The starting design is a nanobody set against an ANR family transcriptional regulator from Pasteurellaceae.

Target sequence: MNKNINNFNRFKYYSEQAAKNERCGELQDAKEQWAIAELNAPGVKNREWCKYRAKFCERVLSKPF

Starting nanobody: QVQLVESGGGSVQAGGSLRLSCVASGDTSSIFRIGWFRQAPGKEREGVAALRIKGGITYYADSVKGRFTVSLDNAKNTVYLQMNSLKPEDTALYYCAAMLKLKSLYEEKGEYKYWGQGTQVTVSA

Here is the predicted structure of the unmutated complex.
Amino acid sequence: MNKNINNFNRFKYYSEQAAKNERCGELQDAKEQWAIAELNAPGVKNREWCKYRAKFCERVLSKPF
Amino acid sequence: QVQLVESGGGSVQAGGSLRLSCVASGDTSSIFRIGWFRQAPGKEREGVAALRIKGGITYYADSVKGRFTVSLDNAKNTVYLQMNSLKPEDTALYYCAAMLKLKSLYEEKGEYKYWGQGTQVTVSA
Repeated sequence: MNKNINNFNRFKYYSEQAAKNERCGELQDAKEQWAIAELNAPGVKNREWCKYRAKFCERVLSKPF
Repeated sequence: QVQLVESGGGSVQAGGSLRLSCVASGDTSSIFRIGWFRQAPGKEREGVAALRIKGGITYYADSVKGRFTVSLDNAKNTVYLQMNSLKPEDTALYYCAAMLKLKSLYEEKGEYKYWGQGTQVTVSA
């Protein structure tokens, strides 16, 4: 029996949600979801990208000038 | 495209008050944050106060905390800067500026892209 139907790709889910929230201006939610995506990233390049985007969201949120 | 127009500047004695207005028009639904900046002659332009449209979150430079208040009237697409307890060092040309919501994940940083022409505030001793 093929059980792959229950596999949930956490990296894909959270990175896509984070990107969607970032485009909508929901940067607090985006930051948190990038952090979750980072923890689930399949490789170093994806992990660094998630970390970079989370830091970008925080910078925009905390540095108005 | 977003257009911003400031008004409400003028001359006042130290200790006085002024309220500046920043009226936004055009694609206002795309605005993420409105910032107030000022520039005195011979000095670099500096951030004074800002307001994030969603949630009404406000920010202030240390030099104006407790004296200035930024607020939003959504019905009029207007952001106000209430300036109380004014000092001669508050004398400057005041600008409002708009930072838009991001359109692409590949943008390196959010910047204030749209600027008004400024309104002069002069505070005499």

Numbering runs sequentially along each chain, not by an antibody scheme. All structures and outcomes here are computed, and experiments might show something different.

The binder's CDR3 lies across the target's helices, with Leu102 against Glu22 and Phe56, Leu105 against Ala19 and Glu22, and Tyr106 against Trp49. Binder residues Arg33, Tyr59 and Tyr112 surround Pro64 in the target's tail, while Phe37 and Ala50 meet its Phe65. In CDR2, Lys54 forms a salt bridge with target Glu26.

## Trial 1

Problem: What does E108P do in CDR3?

Solution: The modelled interaction gets weaker. Glu108 hydrogen-bonds to target Tyr52 and, through its backbone, to target Arg59. Proline removes the carboxylate and restricts the backbone, but the variant cannot be placed reliably, so the cause is uncertain.

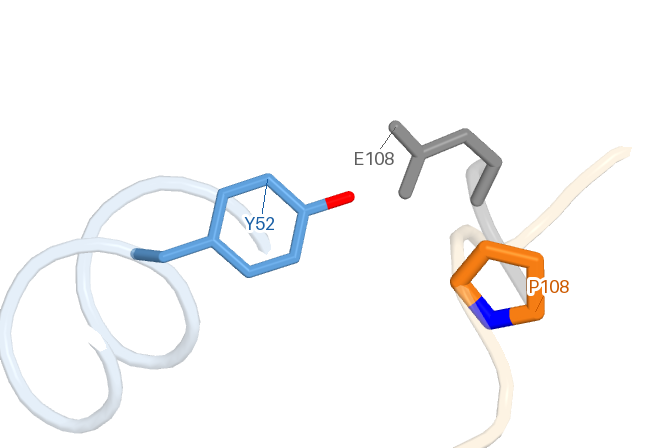
E108P beside target Tyr52, with the old side chain gray, the new one orange and target residues blue. Only one of the repeated predictions is pictured each time, with dashes for its possible hydrogen bonds; the discussion ignores those that don't recur across predictions.

## Trial 2

Problem: How does R33S/Y59A/G110R, one change in each CDR, fare?

Solution: It weakens the modelled interaction. In the running best, Arg33 and Tyr59 hydrogen-bond to the backbone of target Val60 and Leu61 respectively, while Gly110 grazes target Phe56 and Val60. No dependable pose emerges, and no single change can be blamed.

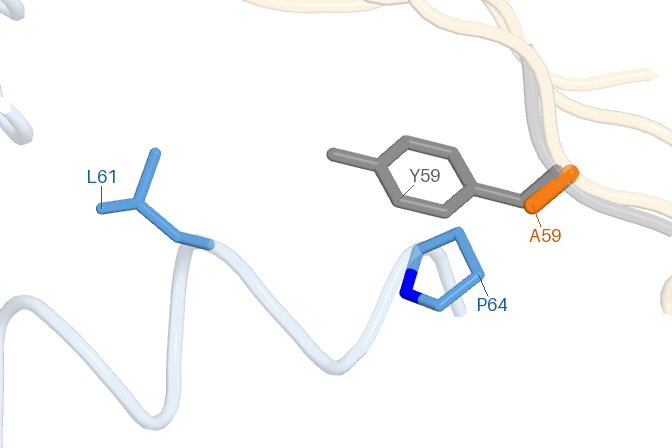
Y59A with target Leu61 and Pro64.

## Trial 3

Problem: What follows from L102P in CDR3?

Solution: The modelled interaction becomes much stronger, and L102P is carried forward. Proline keeps leucine's contacts with target Glu22 and Phe56 and adds Leu27. Binder Lys101 now rests on target Cys24 and Gly25, although Leu105 loses Glu22. The compact, rigid ring may help the loop sit closer to this patch.

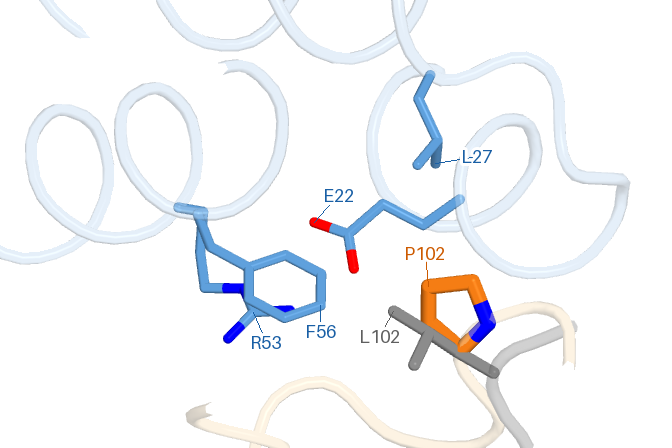
L102P among target Glu22, Leu27, Arg53 and Phe56.

## Trial 4

Problem: With Pro102 in place, what does E108P do?

Solution: The result is a much weaker modelled interaction. Here Glu108 offers only its backbone hydrogen bond to target Arg59. Proline may disturb the local backbone, but without a trustworthy pose the contacts cannot say.

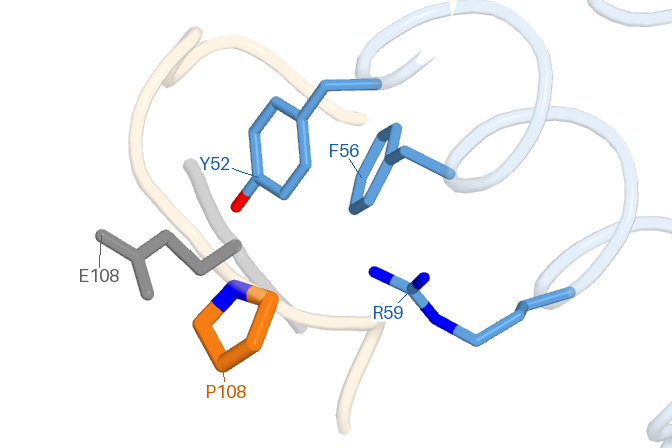
E108P near target Tyr52, Phe56 and Arg59.

## Trial 5

Problem: What happens with R33S alone in CDR1?

Solution: The modelled interaction weakens sharply. Arg33 packs against target Pro64 while hydrogen-bonding to the Val60 backbone. Serine is probably too short for either job, and the model finds no convincing placement.

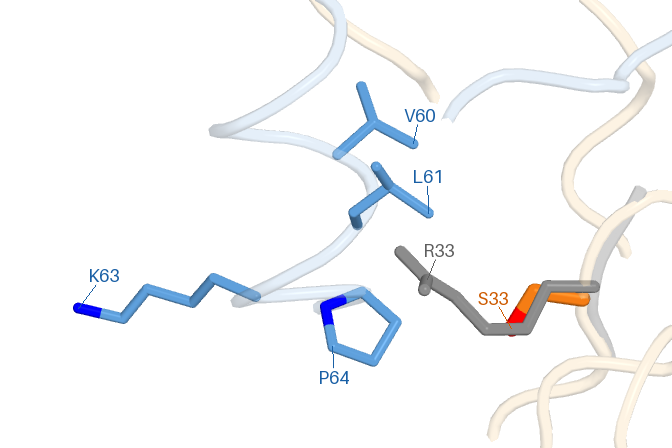
R33S with target Val60, Leu61, Lys63 and Pro64.

## Trial 6

Problem: How does K54R/K109N/Y112P, spanning CDR2 and CDR3, compare?

Solution: Its modelled interaction is far weaker. Arg54 preserves the salt bridge to target Glu26, and position 109 only brushes target Phe56 either way. Pro112 loses tyrosine's packing and hydrogen bond with target Pro64. That is the likeliest cause, though it is not isolated. New contacts from binder Arg33 to the Pro64 backbone and from binder Met99 to Val60 do not compensate.

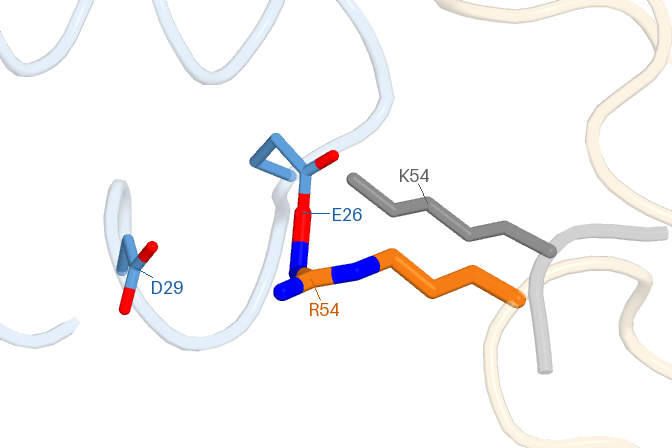
K54R near target Glu26 and Asp29.

## Trial 7

Problem: What does R33H do in CDR1?

Solution: Histidine leaves the modelled interaction much weaker, with no reliable pose. It can hydrogen-bond, but like serine it presumably lacks arginine's reach to the backbone of target Val60.

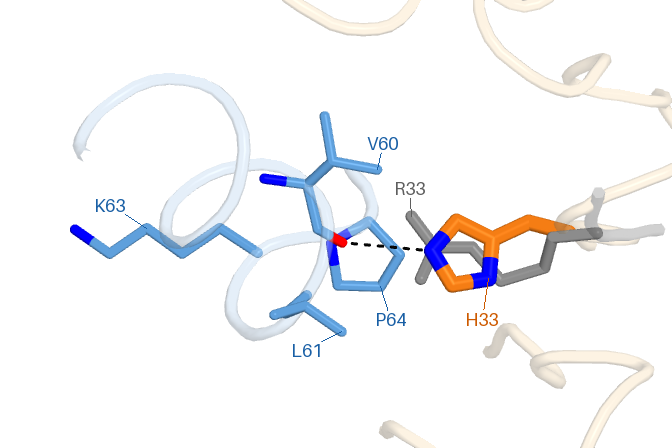
R33H with target Val60, Leu61, Lys63 and Pro64.

## Trial 8

Problem: What is the effect of L105V in CDR3?

Solution: The modelled interaction gets stronger, and L105V joins the running best. Both residues lie against target Ala19 and Trp34 and make a backbone hydrogen bond to target Arg53. The unchanged contacts do not explain the gain, though the smaller valine may fit more easily.

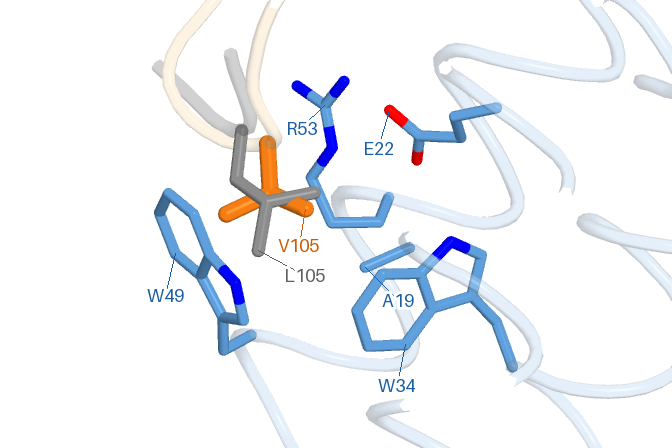
L105V among target Ala19, Glu22, Trp34, Trp49 and Arg53.

## Trial 9

Problem: What comes of Y59A/E108P/G110L in CDR2 and CDR3?

Solution: Together they strengthen the modelled interaction, and all three are kept. Ala59 still touches target Pro64 but loses the hydrogen bond to Leu61. Pro108 gives up the bond to target Arg59 and only skims Tyr52 and Phe56. Leu110 packs against target Phe56 and Val60, which glycine hardly reached. This hydrophobic contact plausibly outweighs the losses, but no change is isolated here. The cost of E108P evidently can depend on its company.

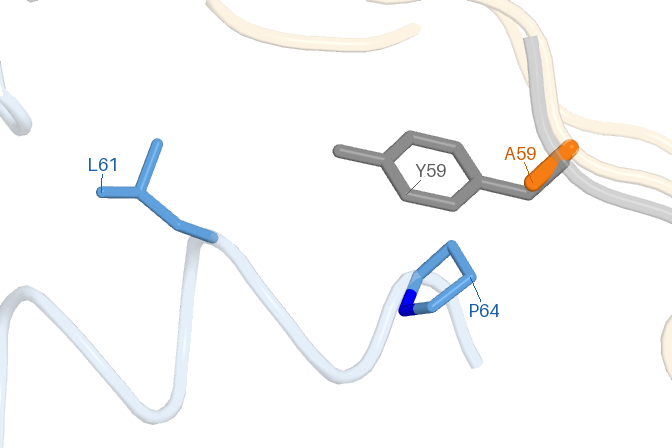
Y59A beside target Leu61 and Pro64.

## Trial 10

Problem: How does P102F play out in CDR3?

Solution: A far weaker modelled interaction results, and the binder's placement becomes uncertain. Pro102 nestles among target Glu22, Leu27 and Phe56. Phenylalanine is hydrophobic too, but may be too bulky or leave the loop too flexible.

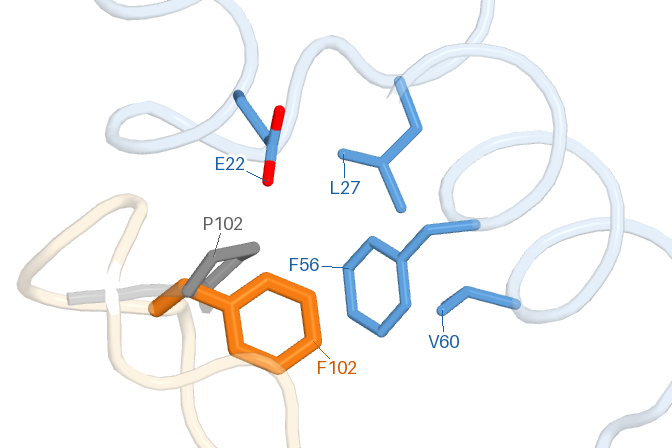
P102F among target Glu22, Leu27, Phe56 and Val60.

## Trial 11

Problem: What does P102L, restoring the original residue, do now?

Solution: It greatly weakens the modelled interaction. Leucine holds target Glu22 and Phe56 but loses Leu27. Binder Val105 trades target Trp34 for Glu22, and binder Glu107 loses its backbone hydrogen bond to Arg53. These knock-on effects suggest that proline shapes the surrounding loop.

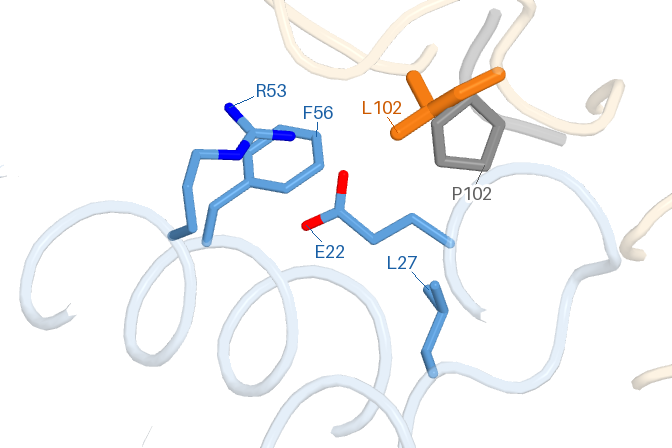
P102L with target Glu22, Leu27, Arg53 and Phe56.

## Trial 12

Problem: What happens with R33T in CDR1?

Solution: The modelled interaction gets much weaker. Threonine makes no lasting target contact, and the binder shifts. Its Ala50, Ala61 and Pro102 pick up target Pro64, Phe65 and Val60 respectively, while Lys101 leaves Cys24 and Gly25 and Pro102 leaves Glu22. Arginine's long reach seems to anchor the pose.

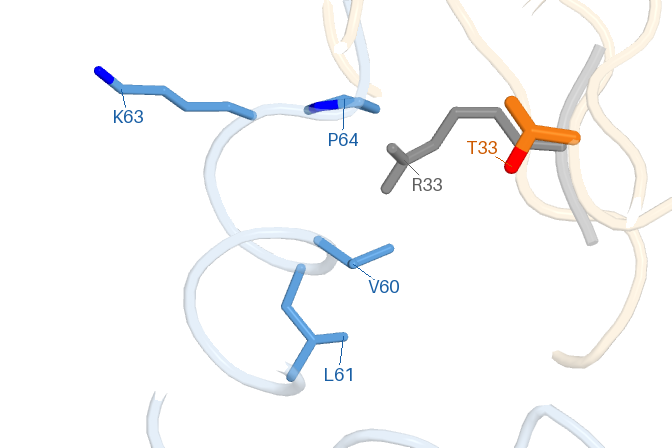
R33T with target Val60, Leu61, Lys63 and Pro64.

## Trial 13

Problem: How does V105I/E107A/L110A, all in CDR3, fare?

Solution: The modelled interaction weakens greatly, and no pose is dependable. Isoleucine adds bulk where Val105 meets target Ala19 and Trp34. Ala107 could in principle keep the backbone bond to target Arg53, while Ala110 has less surface than leucine to offer Phe56 and Val60. Their separate effects are unknown.

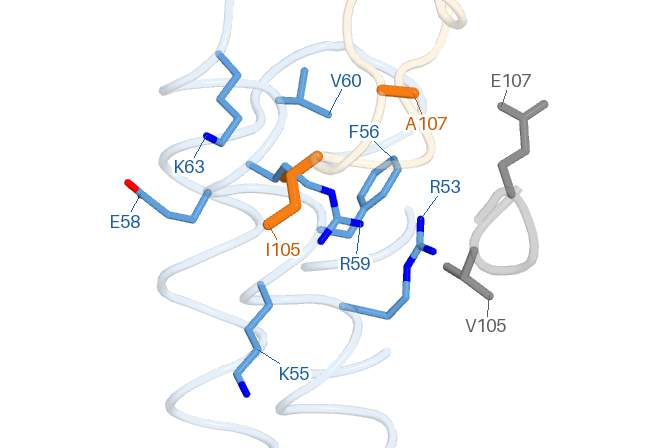
V105I and E107A, laid onto the earlier design's pose, with target residues including Arg53, Phe56 and Arg59.

## Trial 14

Problem: What does K101Y do in CDR3?

Solution: Tyrosine makes the modelled interaction far weaker, leaving the pose in doubt. Lys101 lies against target Cys24 and Gly25, where a helix ends. A broad ring may fit there less well than a slim, flexible chain.

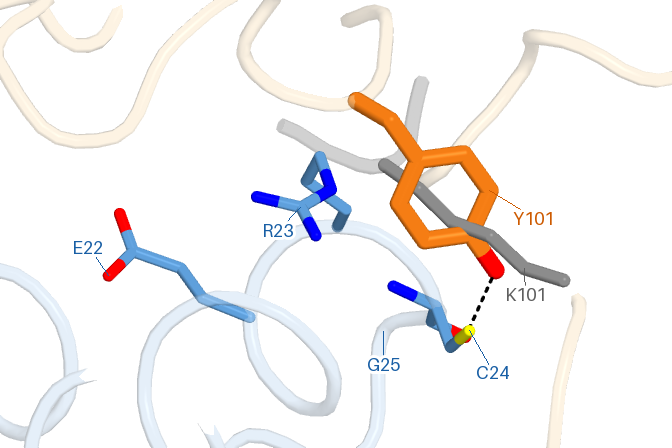
K101Y by target Glu22, Arg23, Cys24 and Gly25.

## Trial 15

Problem: What follows from F32L in CDR1?

Solution: The modelled interaction stays about the same, so the running best retains Phe32. Leucine keeps target Gly25 and Leu27 but loses Val60, and binder Pro102 slips off Leu27. A smaller hydrophobic residue apparently suffices.

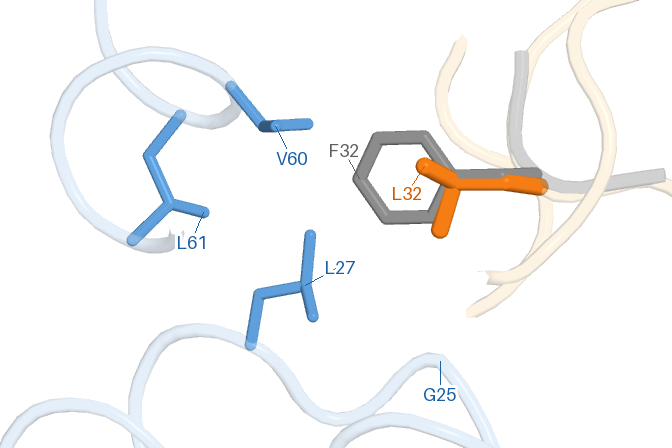
F32L among target Gly25, Leu27, Val60 and Leu61.

## Trial 16

Problem: What is the effect of P102L/P108E/L110P in CDR3?

Solution: The modelled interaction comes out much weaker. Glu108 regains its hydrogen bond to target Tyr52, Pro110 still contacts Phe56 and Val60, and binder Val105 gains Trp49. Leu102 again loses target Leu27. Since P102L alone causes a large loss, it could account for this one.

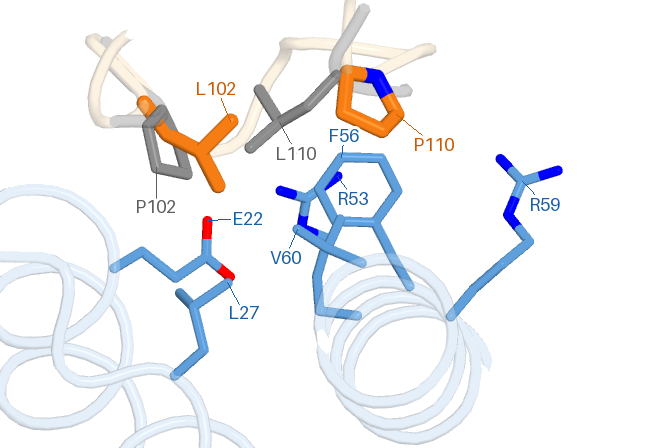
P102L and L110P with target Glu22, Leu27, Arg53, Phe56, Arg59 and Val60.

## The final design

The overall best comes from trial 9 and carries Y59A/L102P/L105V/E108P/G110L. Its modelled interaction is much stronger than the starting design's, and its interface is predicted with confidence.

Final nanobody: QVQLVESGGGSVQAGGSLRLSCVASGDTSSIFRIGWFRQAPGKEREGVAALRIKGGITAYADSVKGRFTVSLDNAKNTVYLQMNSLKPEDTALYYCAAMLKPKSVYEPKLEYKYWGQGTQVTVSA

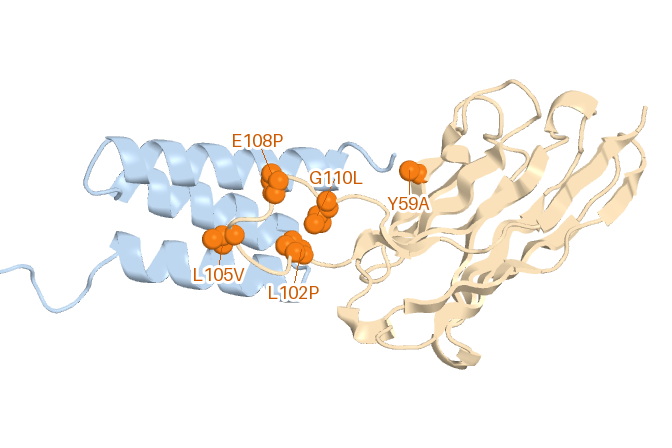
The whole final complex, with the target pale blue, the binder pale orange and the side chains that differ from the start as orange spheres.

## What this target wants

The predictions favor compact hydrophobic side chains along CDR3: proline at 102 against target Glu22, Leu27 and Phe56, and valine at 105 against Ala19 and Trp34. Leucine at 110 covers Phe56 and Val60, though its benefit is seen only alongside Ala59 and Pro108. Binder position 32 accepts phenylalanine or leucine.

At the target's tail, they favor the long Arg33 reaching the Val60 backbone and, less certainly, Tyr112 against Pro64. The best design also keeps a positive residue at 54 for target Glu26, the slim Lys101 over Cys24 and Gly25, Tyr106 on Trp49, and Phe37 and Ala50 on Phe65.

The predictions argue against shorter residues at binder position 33, leucine or phenylalanine at 102, tyrosine at 101, and proline at 108 introduced on its own.